The surface covered by this binder was a stretch of helices and loops, with hydrophobic side chains set among charged ones, on ribosomal RNA large subunit methyltransferase H from Campylobacter hominis. Every structure and outcome here was computed, and nothing was measured.

The target had this sequence: MSEIFVNSIQKNKNDFAMQIAEYIKMSQKFAALKDNVFFNQKIAKAQSIGKDEALKSYDEVYFAHKKGYLIALDERGEMIDSLQFAEILSKNSQISFFIGGAYGLSENFKQKMDKIISLTKLTLAHKIAKLMLFEQIFRGLCINAGHPYHK

The binder, a 94-residue minibinder, started from this one: GSFAEDVYELSQDMAGYAWPYRAALVIAMAFLSFDDDDDDDEEFRRRLPRQAEEAIRELRRFLREVPNSRDNRELRQQIREIIEEAERKLRRSQ

Here is the predicted structure of the unmutated complex.
């Protein structure tokens, strides 16, 4: 069974928590979809100092969570359609998605990714981007299984 | 129904249409499901209404540009209701 990790930086995970839990539950027959949320005192302090410190703190918490095929979300990343997304899911038994914090992701971190994607041309709030990513993952899993979700 | 089930049903009917409309649907439904009372993120609270406005514009474009048909009649009505409800919520958050 495939493993898919969604890694994000959020102080509070209540926003859309029920919707994300539904996607995880609905996906469980196809893949182990996991929501890894990171936040600690070091990140909070780094964010109050500025961009460079914040980006470094994100790199540090994400270091041990680079598992399998590594995908970063970035508004300047490659925009791919649902069939291309589904193909990535089908070809990789373990995938780690990384969503940036308030200051995004460092260039050094993105350099270590296997792919950098964008979900839409719109600049999305990070919490919306995360919810949309879960929807896109579920849709891709359904496409690969021949499920009627995607016509 | 739940959020995921509602998005699932509506997205089935939108699958034959351009990606921007599906993205807009997800954004609008996220806005409608969002509970301000549980969120202390002021930047997100500022950004979400603007994103909802963008989503509404795209959904209205769907209603203008996609011909009415027997197969999309129910979808079109649901989109009108989503737009109306999202606009009401936007007015309350002014």
């Amino acid at each position: 069974m495939s493993e898919i990790f969604v890694n994000s930086i959020q102080k509070n995970k209540n926003d859309f928590a029920m919707q994300i839990a539904e996607y995880i539950k609905m996906s469980q027959k196809f893949a182990a979809l996991k929501d890894n949320v990171f936040f600690n005192q070091k990140i909070a302090k780094a964010q109050s100092i500025g961009k460079d410190e914040a980006l470094k703190s994100y790199d540090e918490v994400y270091f041990a969570h680079k598992k399998g095929y590594l995908i970063a979300l970035d508004e300047r990343g490659e925009m791919i359609d649902s069939l291309q997304f589904a193909e990535i899911l089908s070809k990789n038994s373990q995938i780690s998605f990384f969503i940036g914090g308030a200051y995004g992701l460092s260039e050094n971190f993105k350099q270590k990714m296997d792919k950098i994607i964008s979900l839409t041309k719109l600049t999305l709030a990070h919490k919306i981007a995360k919810l949309m990513l879960f929807e896109q993952i579920f849709r891709g899993l359904c496409i690969n299984a021949g499920h009627p979700y995607h016509k | 129904g739940s959020f995921a089930e509602d998005v699932y049903e509506l997205s089935q009917d939108m699958a034959g249409y351009a990606w921007p409309y599906r993205a807009a649907l997800v954004i609008a439904m996220a806005f409608l499901s969002f509970d301000d009372d549980d969120d202390d993120d002021e930047e997100f609270r500022r950004r979400l209404p603007r994103q909802a406005e963008e989503a509404i514009r795209e959904l209205r474009r769907f209603l203008r540009e996609v011909p009415n048909s027997r197969d999309n009649r129910e979808l079109r009505q649901q989109i009108r209701e989503i737009i109306e409800e999202a606009e009401r919520k936007l007015r309350r958050s002014q």

Each trial made substitutions in the best design so far, which we will call the reference, and was compared with it.

We began with A30M, in the binder's second helix, and the model said it greatly weakened the interface. The alanine had rested against the target's F16. Methionine kept that contact and also reached the target's I128, L131 and M132. Extra hydrophobic contact sounds attractive, but the longer side chain probably crowded a spot that alanine already filled.

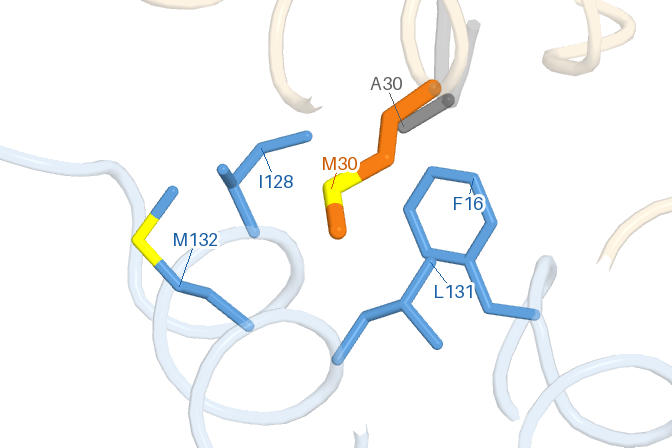
A30M beside the target's F16, I128, L131 and M132, with the old side chain in gray, the new one in orange and target residues in blue. These views use one predicted model apiece and draw its polar contacts as dashes; the discussion ignores those that don't recur across predictions.

Next came V7H with F34V, and as far as predicted binding went, the pair was severely detrimental. In the binder's first helix, V7 had lain against the target's E135, while F34, in a loop, had covered the target's D15 and F16. The variant could not be placed reliably on the target, so there were no new contacts to read and no way to apportion the loss.

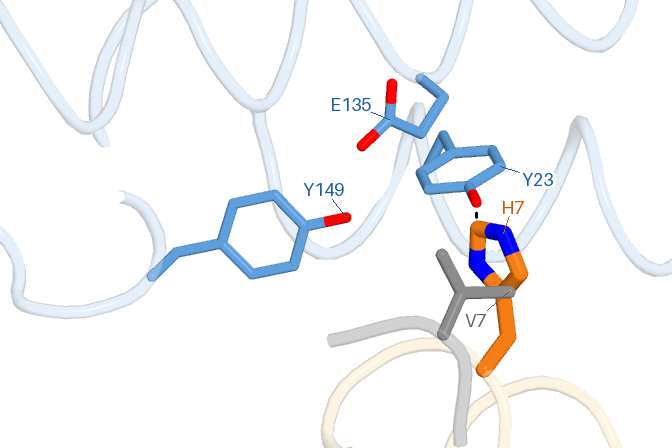
V7H with the target's Y23, E135 and Y149.

The variant with V7L and F44I showed a large loss in predicted affinity. The binder's F44, in the third helix, had nestled among the target's F16, A125, K127 and I128. Again the model found no trustworthy binding arrangement. Losing that broad ring may have mattered, but both uncertain complexes also had a larger residue at binder position 7, and neither trial separated the causes.

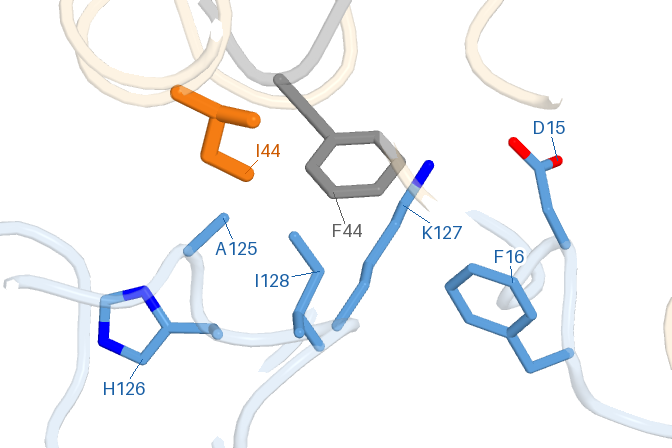
F44I with the target's D15, F16, A125, H126, K127 and I128.

Carrying P20E, the modelled complex appeared more stable than the reference. Neither proline nor glutamate made a consistent contact with the target from this second-helix position, so contacts did not explain the gain. Replacing proline may have eased the local backbone. P20E was carried forward.

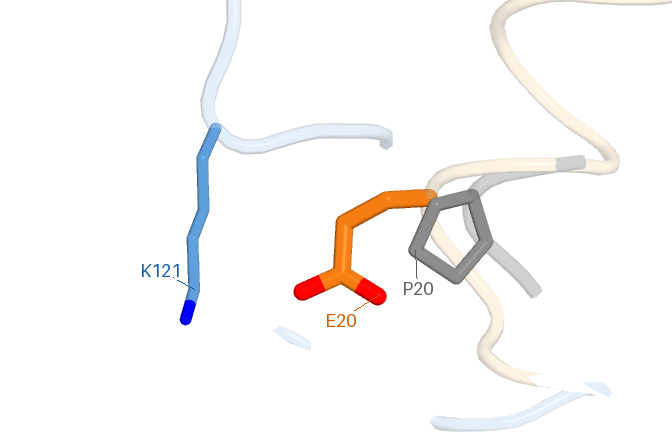
P20E with the target's K121.

With F44W, the predicted interaction suffered badly. Tryptophan kept phenylalanine's neighbours on the target and added a hydrogen bond to its D15, while the binder's I27 gained contact with the target's I128. Those additions could not account for a loss. One inference was that the site suited the size and shape of phenylalanine, leaving the larger ring an awkward fit.

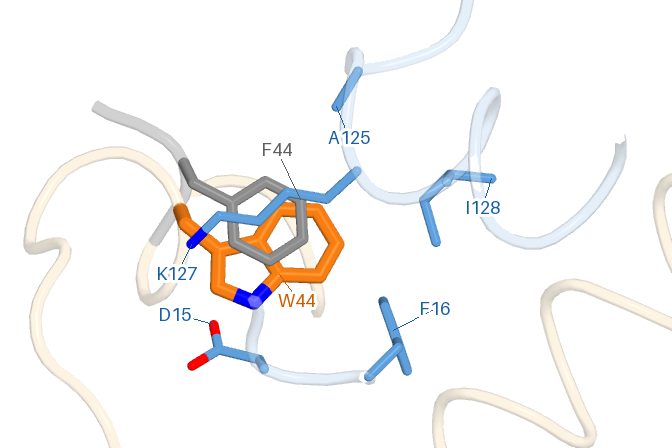
F44W among the target's D15, F16, A125, K127 and I128.

In this binder, Y8R sharply reduced predicted binding. In the current reference, this first-helix tyrosine lay against the target's F138, R139, C142 and Y149. Arginine retained only F138, and the binder's F3 and R22 lost their packing against the target's Y23 and R139, respectively. A flexible, positive chain was probably a poor replacement for a flat ring beside a target arginine.

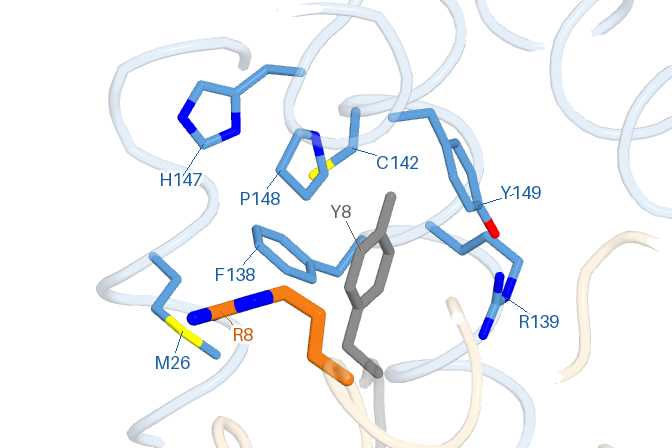
Y8R with the target's M26, F138, R139, C142, H147, P148 and Y149.

We then came to R22N, in the second helix, which the model said strengthened the interface. The binder's arginine had formed a salt bridge with the target's E135, but also sat close to the positive R139. Asparagine hydrogen-bonded to both and still packed against R139. A neutral amide can donate and accept hydrogen bonds, so it plausibly served both partners without the repulsion. R22N joined the reference.

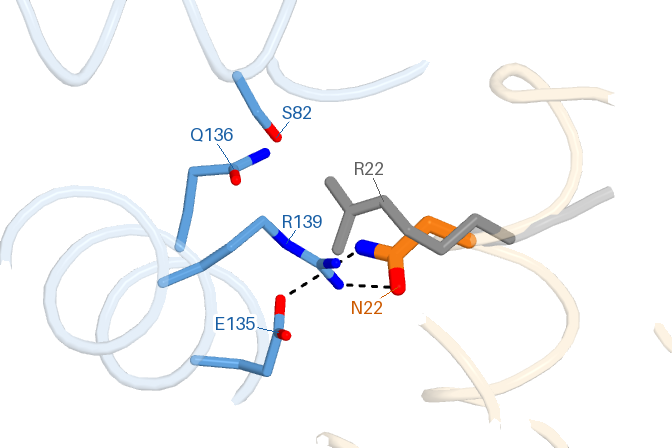
R22N with the target's S82, E135, Q136 and R139.

For S11R, in the first helix, the predicted effect on binding was detrimental. Serine had hydrogen-bonded to the target's R139. Arginine made a salt bridge with the target's E135 and a hydrogen bond to Q136, but brought positive charge up against R139. The binder's N22 lost its hydrogen bonds, and its V26 lost contact with E135. The newcomer seemed to disrupt more than it supplied.

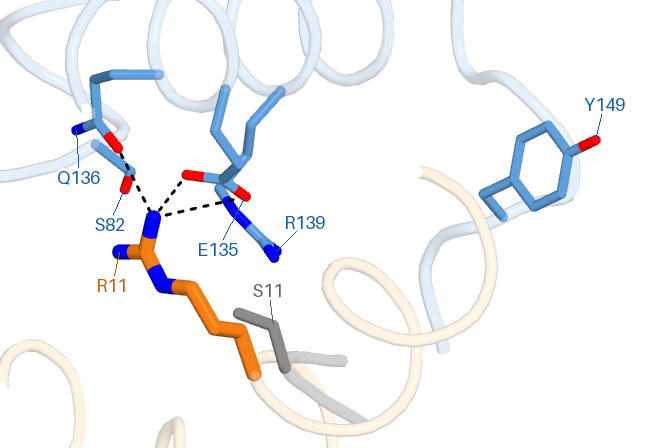
S11R with the target's S82, E135, Q136, R139 and Y149.

The variant combining Q12M and L48F gave a gain in predicted affinity. In the first helix, glutamine had hydrogen-bonded to the backbone of the target's P148 and touched Y149; methionine instead lay against R139, I143 and H150. In the third helix, phenylalanine kept leucine's contact with the target's I128 and reached F16 too. Either could have improved hydrophobic packing, and neither was tested alone. Both were carried forward.

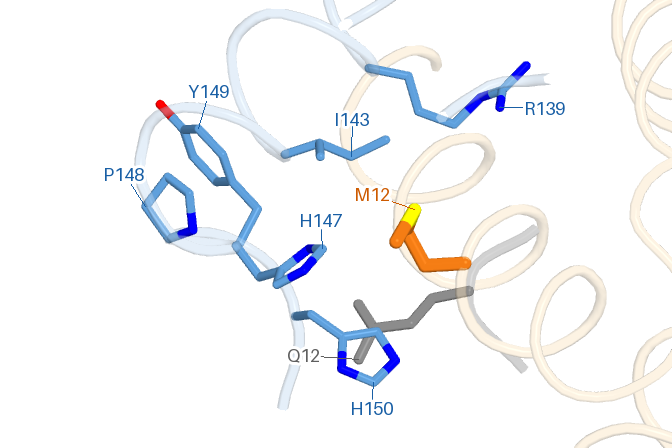
Q12M with the target's R139, I143, H147, P148, Y149 and H150.

With S11R and W19Y together, the modelled complex looked far less stable than the reference. Arginine again paired with the target's E135 while crowding R139, against which the binder's M12 and N22 no longer packed. In the second helix, tryptophan had covered the target's I80 and D81, whereas tyrosine touched M79 and hydrogen-bonded to Q136. Since S11R had already been unfavourable alone, the tyrosine's own effect remained unclear.

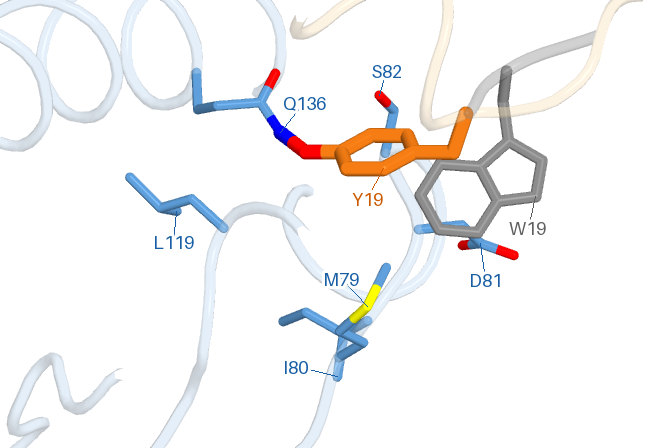
W19Y with the target's M79, I80, D81, S82, L119 and Q136.

When Y8R was paired with Q51D, the predicted interaction suffered. By now the binder's Y8 also touched the target's H150 and hydrogen-bonded to H147. Arginine gave up most of the tyrosine's contacts, keeping Y149 and bonding to the backbone of P148. In the third helix, Q51 had hydrogen-bonded to the backbone of the target's T123 and A125 and packed against L124; the shorter aspartate only grazed them. Both substitutions shed contacts, so either might have contributed.

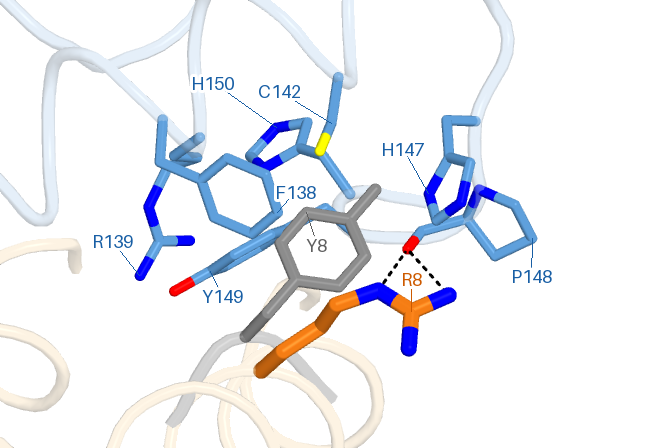
Y8R with the target's F138, R139, C142, H147, P148, Y149 and H150.

Combining Y8R with S11R strongly reduced predicted binding. The binder's R8 touched only the target's F138, and R11 bridged to E135 while sitting near R139. Along the same helix, the binder's F3, A4 and M12 each lost packing. Adding positive charges around the target's R139 may have unsettled that whole helix.

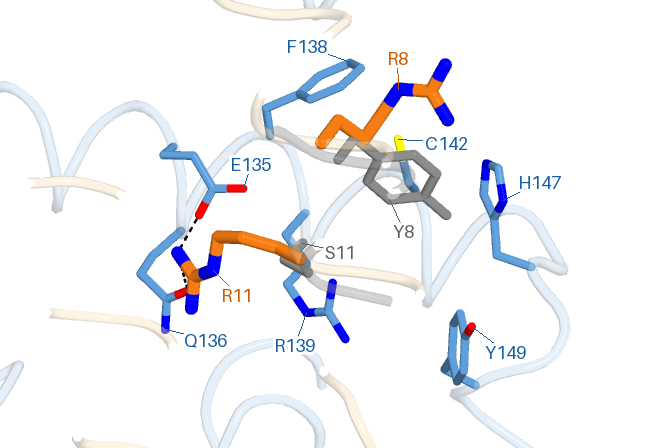
Y8R and S11R with the target's E135, Q136, F138, R139, C142, H147 and Y149.

For Y8F with E54R, the model reported a weaker interface. Phenylalanine stayed against the target's F138, R139 and C142, but lost Y149, H150 and the hydrogen bond to H147. At third-helix position 54, both side chains touched the target's L122. This hinted that the tyrosine hydroxyl was useful, although the charge reversal could also have been responsible.

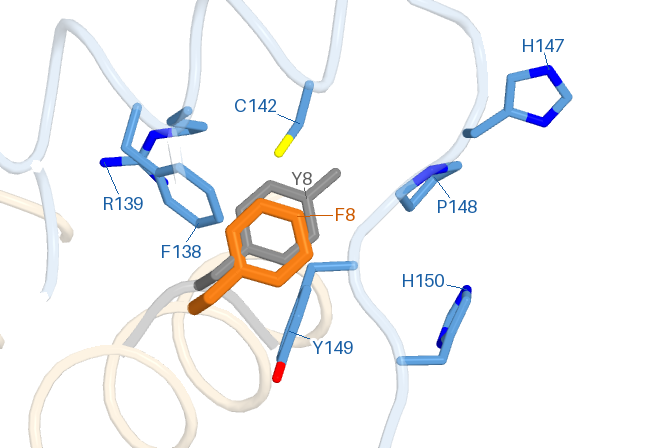
Y8F with the target's F138, R139, C142, H147, P148, Y149 and H150.

S11R returned alone, now on the reference containing M12 and F48, and was predicted to be highly detrimental to binding. The salt bridge to the target's E135 formed again in place of serine's hydrogen bond. However, the binder's M12 and N22 lost their packing on the target's R139, and V26 lost E135. Bulk and charge apparently displaced useful neighbours.

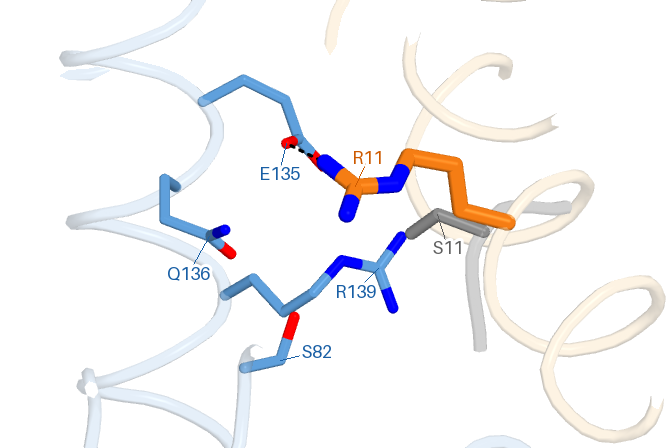
S11R with the target's S82, E135, Q136 and R139.

Y8R, alone on that same reference, brought a large loss in predicted affinity. Arginine reached the target's P148 backbone and Y149, leaving the rest of the tyrosine's site, while the binder's M12 and A23 lost contact with the target's R139 and T120, respectively. Y8R thus needed no help from Q51D to cause a loss; the contacts did not explain why that pair had fared less badly.

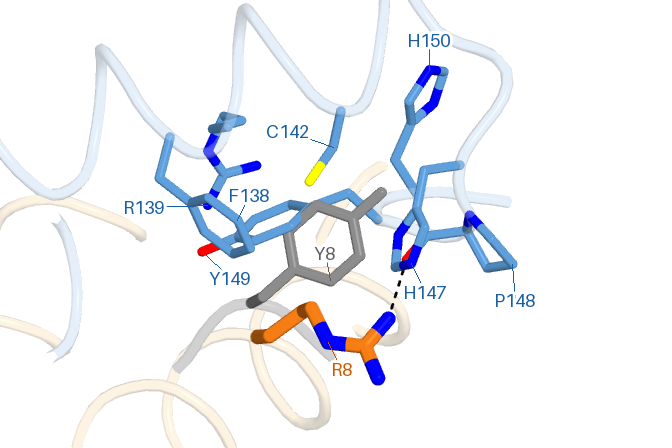
Y8R alongside the target's F138, R139, C142, H147, P148, Y149 and H150.

Carrying S11A, the modelled complex appeared about as stable as the reference, which stayed unchanged. Alanine gave up serine's hydrogen bond to the target's R139 and only brushed E135 and R139. Together with the arginine results, this suggested that staying small and uncharged mattered more here than the hydrogen bond.

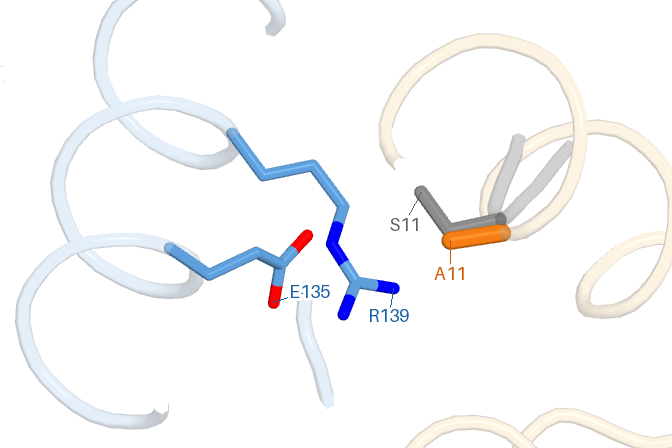
S11A with the target's E135 and R139.

The best design overall therefore carried Q12M, P20E, R22N and L48F. It was predicted to bind far better than the start, with a confidently modelled interface.

Its sequence was: GSFAEDVYELSMDMAGYAWEYNAALVIAMAFLSFDDDDDDDEEFRRRFPRQAEEAIRELRRFLREVPNSRDNRELRQQIREIIEEAERKLRRSQ

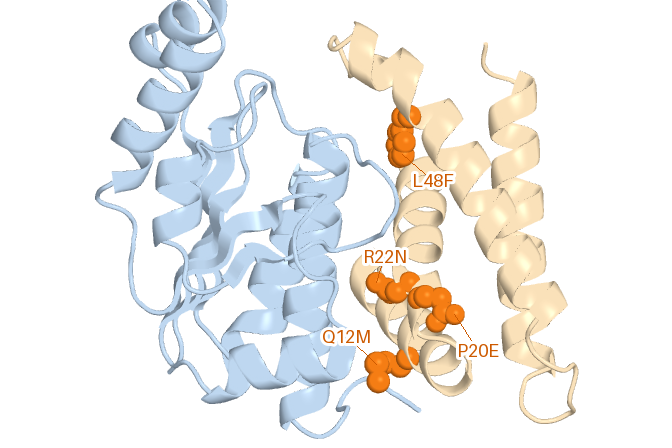
The whole final complex, with the target in pale blue, the binder in pale orange and side chains that differ from the start as orange spheres.

So what did this target want from a binder? Around its E135 and R139, the predictions favoured tyrosine at binder position 8, a small uncharged residue at 11 and a neutral amide at 22. Around its F16 and I128, they favoured a compact alanine at binder position 30 and phenylalanine at 44. Methionine at 12 and phenylalanine at 48 were favoured as a pair, and glutamate was preferred to proline at 20 despite making no lasting contact. The binder's V7, W19, F34 and Q51 also held the modelled interface, though they were only ever changed in company.

The predictions argued against arginine at binder positions 8, 11 and 22, all near the target's R139, and against extra bulk at 30 or 44, even where it offered a new salt bridge, a hydrogen bond or more hydrophobic contact.